A binder at this site on a FadR family transcriptional regulator, from the Terrabacteria group, had to meet two kinds of chemistry at once: a hydrophobic patch spread over several helices, and a rim bearing both acidic and basic side chains. The starting design, a 72-residue minibinder, faced it with two helices.

Target sequence: MTLQKPVRSSLVKQIAEQLVQRIESGAWKVGERIPPEPELVEQLGISRNTLREAVQALIHTGMLEARQGDGTYVRSSSEFGAAMQRRLRRSTLLEILEVRYGLEREIARLAAMRRTDADLLQIRQKLDASLSLRHDPQAYITADVAFHIAVAHATHNSVMIDLYEQMTESLRLSVSGTLDFHDLLDQQAITHTALVQAIAEQSPDAAEEAASNLIQASKTALTELIEKGGMDA

Starting binder: QRSGDLSPADQEDLDELLRSLRRMMRKMIAEAEASGDNAAAKVRPNERTERFIVELLAILFKNDDVLDFLDQ

A model of the two together, with the target as the first chain:
Amino acid sequence: MTLQKPVRSSLVKQIAEQLVQRIESGAWKVGERIPPEPELVEQLGISRNTLREAVQALIHTGMLEARQGDGTYVRSSSEFGAAMQRRLRRSTLLEILEVRYGLEREIARLAAMRRTDADLLQIRQKLDASLSLRHDPQAYITADVAFHIAVAHATHNSVMIDLYEQMTESLRLSVSGTLDFHDLLDQQAITHTALVQAIAEQSPDAAEEAASNLIQASKTALTELIEKGGMDA
Amino acid sequence: QRSGDLSPADQEDLDELLRSLRRMMRKMIAEAEASGDNAAAKVRPNERTERFIVELLAILFKNDDVLDFLDQ
């Protein structure tokens, strides 16, 4: 009698899909600890080995993250986001910036079309916070990232939001590079303000243009930093 | 027509990206239709957004064959 190995593999895949559905539905949020192994084994009615294989598959893809001695945490909110993050890890900074800049123009356009008044309030609050923190580099970087995330949420498009959220480390690096150039920091304040005004007025073309202007300042800063040997991609 | 030889890792990631993108788009359309809003115009993911995302993937993977996704 031959062994039926494909049946076991199919069960592991089925369990992994259920865990992905819990994450993608929002039942388990990014940064949240998933239930401990004994609880999941009981709920799913499977062996510990089957569960461990499914969890390891999701850790390998980047959906989950093991924290030794602490548990297993959700790392990405979707299979799309996990796959994007894996691909971006193999990209140069300049390649990521080109993708991110195209994405930021479209985010700006969609946000202008789709923002609610609540979205605009969040966007204005994040802008004000970032402008008040320009003298504190680490606080400014964090505030600027939060501003751009708030704009992405105003698109109300989960693919766009998820895609952009995978680029936050690239965004932090770009903002950090801009801080080395005072003229560009002042220009960034002007272009951020213009972007928020275009979103407030629900003017998609103006929002896209404001995002383009912001991108040009970032490209200039990065090009000068590379020429000084500060950042090799 | 540009044809790229993707590494195994790139092929696996691209396949997952395209599969999950299709799934997410179908979910967004279903939610828009269930809400009873004017689904054709307002909250439905539009062809412009889908085309934009696929074009970004083609650039990222340096592979114009990715654009064939738009025909499916």

All structures and binding effects here were computed, and would need to be confirmed by experiment. Each mutant was compared with the template, the best design up to that point.

The L60K mutant ranked far lower than the starting design. In helix 2 of the binder, Leu60 had nestled among the target's Met84, Arg87, Leu88 and Val99, with a backbone hydrogen bond to Arg87. The lysine version could not be placed reliably, probably because its charge would be costly to bury in such greasy surroundings.

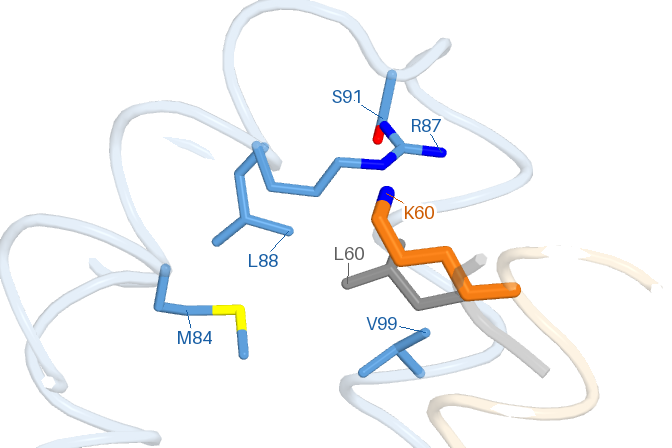
L60K is overlaid on the earlier design's pose, with the old side chain gray, the new one orange, and target Met84, Arg87, Leu88 and Val99 blue. Each close-up shows one of several predicted models, with close polar atoms joined by dashes; only those that persist from model to model count as bonds in the text.

D13Y was predicted to impair binding severely. The binder's Asp13, in helix 1, had formed salt bridges with target Arg86 and Arg90. Tyrosine offered those arginines bulk without a countercharge, which may explain why no dependable pose emerged.

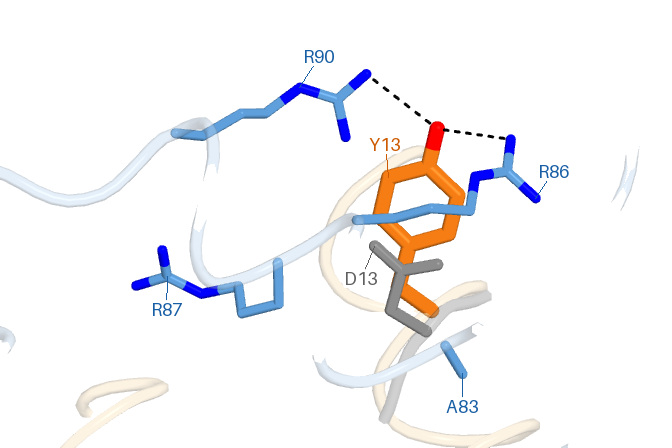
D13Y is shown beside target Ala83, Arg86, Arg87 and Arg90.

With F52L, predicted affinity was essentially unchanged, and the template kept its phenylalanine. That helix 2 ring had lain against target Gly102, Leu103, Glu106 and Met160, and leucine reached all but Met160. Other contacts shifted both ways: binder Thr49 gained a hydrogen bond to target Asn157, for example, while binder Asp13 lost its hold on target Arg86. An aromatic ring seemed dispensable here.

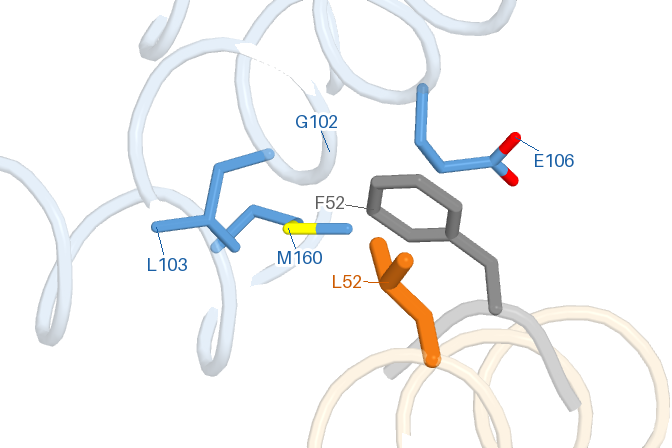
F52L is shown against target Gly102, Leu103, Glu106 and Met160.

F61S made the design much less likely to bind, by the model. At the end of binder helix 2, Phe61 had rested against target Arg87, and with serine there was no convincing complex. A broad ring can cover an arginine side chain, something serine was presumably too small and polar to do.

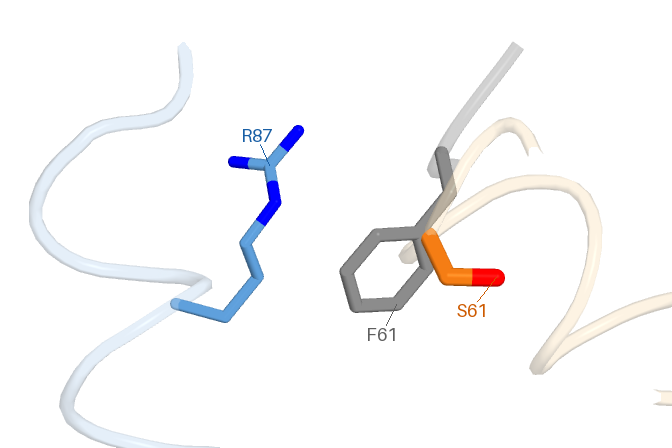
F61S is shown next to target Arg87.

L17A was expected to reduce affinity. From helix 1, the binder's Leu17 had spanned target Phe80, Ala83 and Met84, whereas alanine touched only Phe80. Binder Leu57 picked up a contact with Met84, but apparently could not make up for the missing hydrophobic bulk.

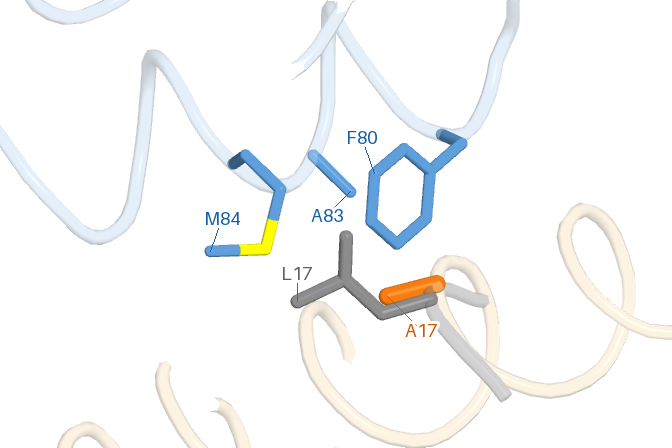
L17A is shown with target Phe80, Ala83 and Met84.

The mutant combining D10Y and M28Q ranked far lower. In binder helix 1, Asp10 had paired with target Arg87 and Arg90, while Met28 had touched target Asn157. Losing the salt bridges was a plausible cause, but with simultaneous mutations and no trustworthy pose, neither could be singled out.

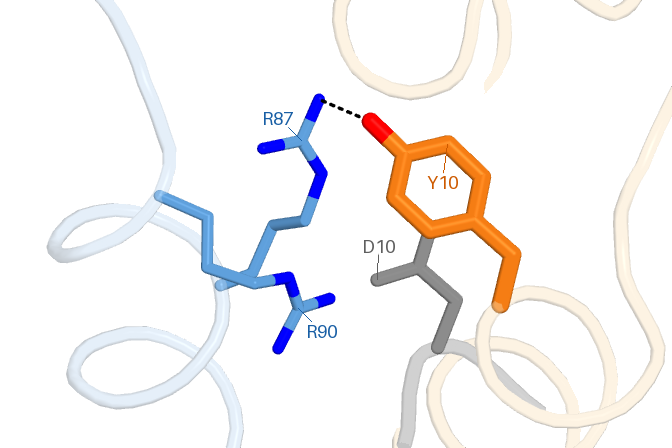
D10Y is shown near target Arg87 and Arg90.

Together, D13F and R48V lowered predicted affinity sharply. They removed the salt bridges from binder Asp13 to target Arg86 and Arg90, and from Arg48, in binder helix 2, to target Glu106. Any relief of repulsion between Arg48 and the target's nearby Arg109 seemed insufficient, and the binding geometry became uncertain.

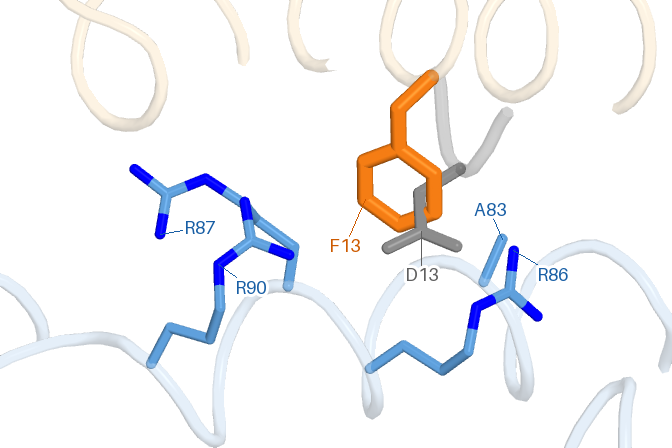
D13F is shown among target Ala83, Arg86, Arg87 and Arg90.

F61D was predicted to impair binding greatly. An aspartate might in principle have paired with target Arg87, against which the ring had lain, yet no credible pose resulted. Taken with the serine mutant, this suggested that the position needed a large nonpolar surface more than a complementary charge.

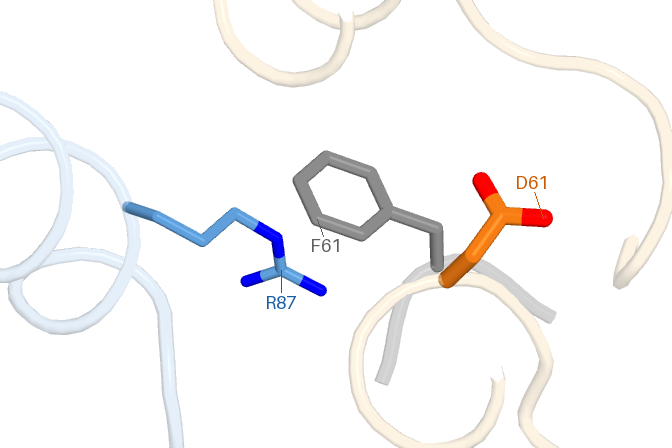
F61D is shown beside target Arg87.

The double mutation E16T and L17M was predicted to improve binding, and this mutant became the template. Binder Glu16 had sat close to the like charge of target Glu79; threonine kept the packing against Glu79 and Ala83 without that charge. Methionine at binder position 17 met the same target residues as leucine: Phe80, Ala83 and Met84. Elsewhere, binder Lys27 gained a hydrogen bond to the backbone of target Glu24, and binder Thr49 engaged target Asn157 and Val159, while the binder's Leu21 and Ile53 lost some packing. Relief of repulsion was an attractive explanation, though the flexible methionine may also have fitted better.

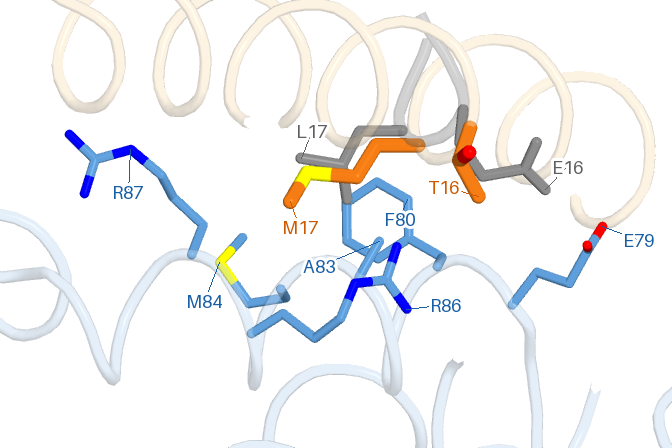
E16T and L17M are shown with target Glu79, Phe80, Ala83 and Met84.

Adding A9Q and K42W left the ranking about where it was, and neither was retained. Glutamine in helix 1 turned a glancing contact with target Arg90 into a fuller one. Tryptophan in helix 2 only grazed target Arg114, where lysine had had no lasting partner. Both positions appeared peripheral.

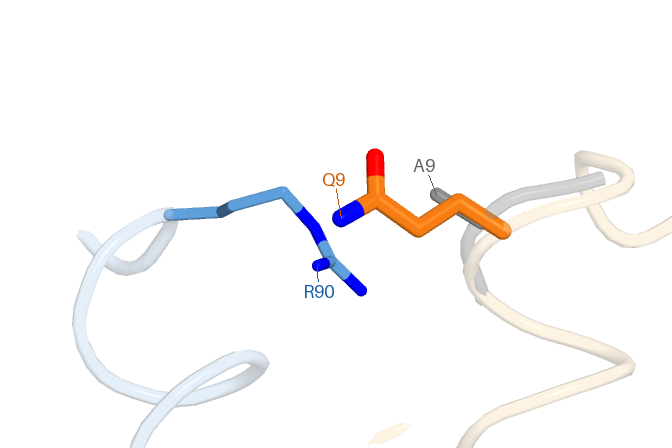
A9Q is shown next to target Arg90.

M17F with M24I was expected to reduce affinity drastically. In binder helix 1, Met17 had contacted target Phe80, Ala83 and Met84, and Met24 had lain against target Phe80 and Val159. The mutant had no well-defined pose. A rigid ring and a β-branched side chain may have fitted poorly around Phe80, although either alone could have been responsible.

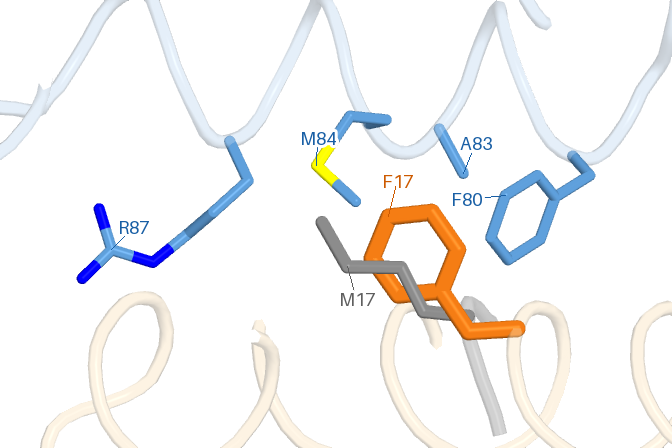
M17F is shown against target Phe80, Ala83, Met84 and Arg87.

The D13E mutant ranked lower than the template. Glutamate preserved the salt bridges to target Arg86 and Arg90 but no longer packed against Arg86, and binder Asp10 lost its bridge to target Arg87, amid other gains and losses in packing. Charge alone was apparently not enough, and the extra methylene may have disturbed the fit to the arginine cluster.

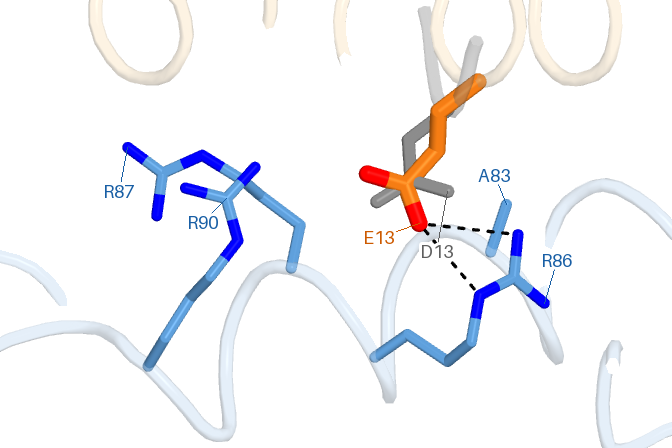
D13E is shown with target Ala83, Arg86, Arg87 and Arg90.

For L60R, predicted affinity was far lower. Leucine's seat among target Met84, Arg87, Leu88 and Val99 gave way to no reliable arrangement. As with lysine, the likely difficulty was a positive charge in a mostly hydrophobic pocket, next to an arginine of the target.

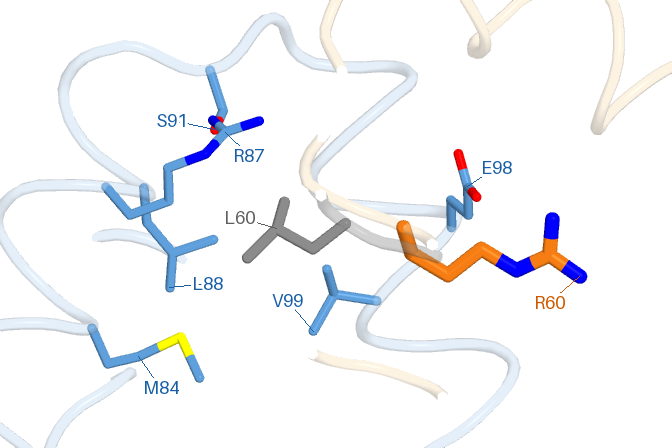
L60R is shown amid target Met84, Arg87, Leu88, Ser91, Glu98 and Val99.

P45E was expected to enhance affinity and was carried forward in the template. Pro45, in binder helix 2, had made no persistent contact, whereas glutamate formed a salt bridge with target Arg114. Binder Lys62 also settled against target Glu95, while binder Lys27 lost its hydrogen bond to target Glu24. The new charge pair probably accounted for the gain, and removing a proline may also have suited the helix.

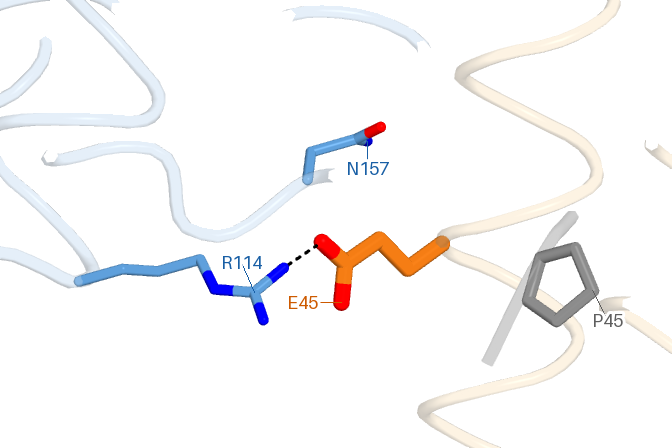
P45E is shown near target Arg114 and Asn157, with the old binder superimposed on the new pose.

K62H had little predicted effect on binding, so lysine stayed. In the loop after binder helix 2, Lys62 had packed and formed a salt bridge with target Glu95. Histidine hydrogen-bonded to the same carboxylate, seemingly a fair exchange.

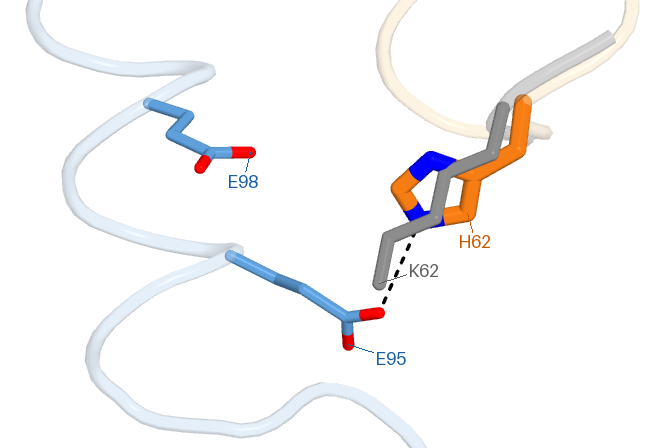
K62H is shown beside target Glu95 and Glu98.

The mutant carrying T16I and M28A ranked about level with the template and was not adopted. Isoleucine kept the contacts with target Glu79 and Ala83 and added target Thr61. Alanine, however, only brushed target Val159, which methionine had packed against, and binder Ser20 lost contact with Glu79. These changes may have cancelled, or each may have mattered little.

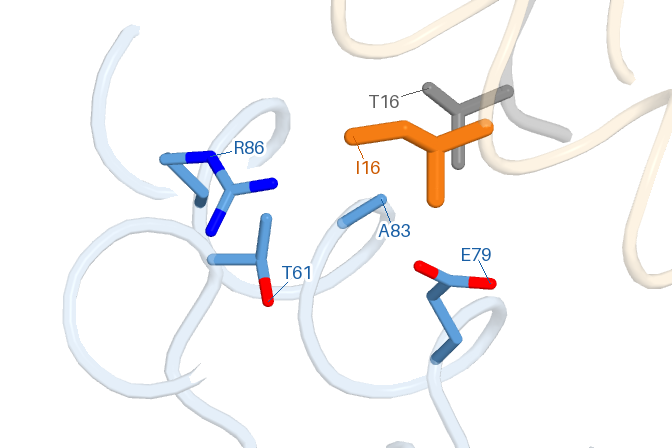
T16I is shown with target Thr61, Glu79, Ala83 and Arg86.

R23N with E45Y was about as likely to bind as the template, by the model, and did not replace it. Asparagine in helix 1 gave up the arginine's salt bridges to target Glu24 and Glu79. Tyrosine traded the bridge to target Arg114 for packing against target Leu110 and Arg114 and a hydrogen bond to target Asn157. Those contacts may have offset the lost charge pairs.

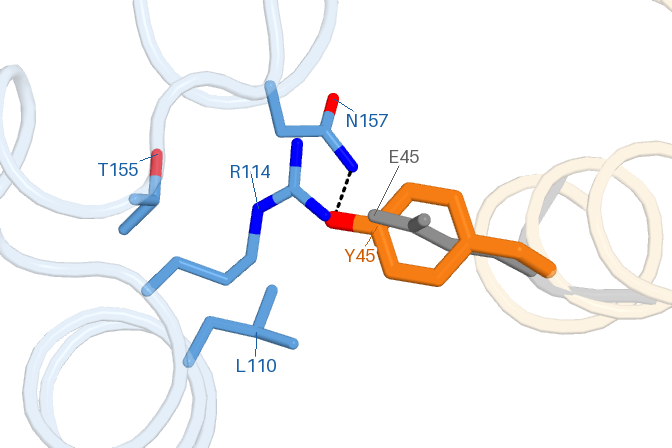
E45Y is shown among target Leu110, Arg114, Thr155 and Asn157.

Combining D13W and R23M was predicted to impair binding severely. Helix 1 lost its salt bridges from position 13 to target Arg86 and Arg90, and from position 23 to target Glu24 and Glu79, and the binder could not be positioned with confidence. The earlier mutants pointed toward the loss of Asp13, though this pair did not isolate it.

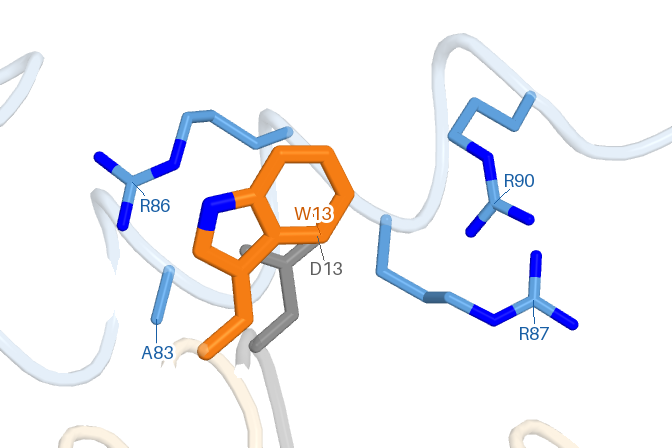
D13W is shown beside target Ala83, Arg86, Arg87 and Arg90.

The best design overall carried E16T, L17M and P45E. It ranked far higher than the start, and its interface was predicted with confidence.

Final binder: QRSGDLSPADQEDLDTMLRSLRRMMRKMIAEAEASGDNAAAKVRENERTERFIVELLAILFKNDDVLDFLDQ

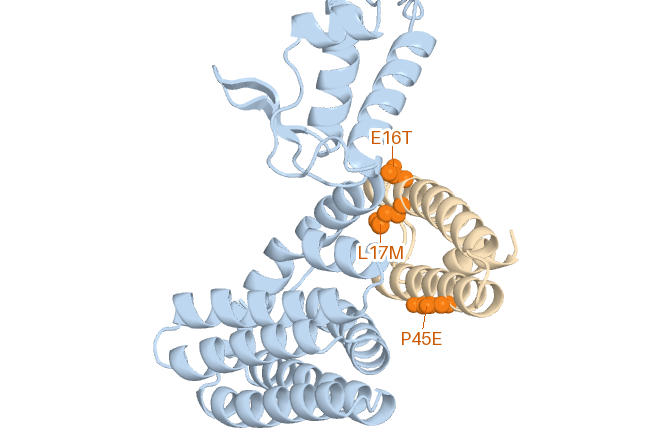
The final complex is shown with the target pale blue, the binder pale orange, and the side chains changed by E16T, L17M and P45E as orange spheres.

The predictions favored a binder that covered the target's hydrophobic patch and answered the charges around it. At the center, that meant a medium-sized nonpolar side chain such as methionine at binder position 17, against target Phe80 and Met84, and either phenylalanine or leucine at 52, over target Leu103. The binder's Leu60 suited the pocket by target Leu88 and Val99, and its Phe61 covered target Arg87. At the rim, they favored aspartate specifically at binder position 13, and probably at 10, facing the target's arginines. Glutamate at 45 reached target Arg114, with tyrosine a possible alternative, and a neutral residue at 16 appeared preferable beside target Glu79. They argued against a positive charge at 60, a small polar or acidic residue at 61, alanine and perhaps an aromatic ring at 17, and an aromatic or even a longer acid at 13.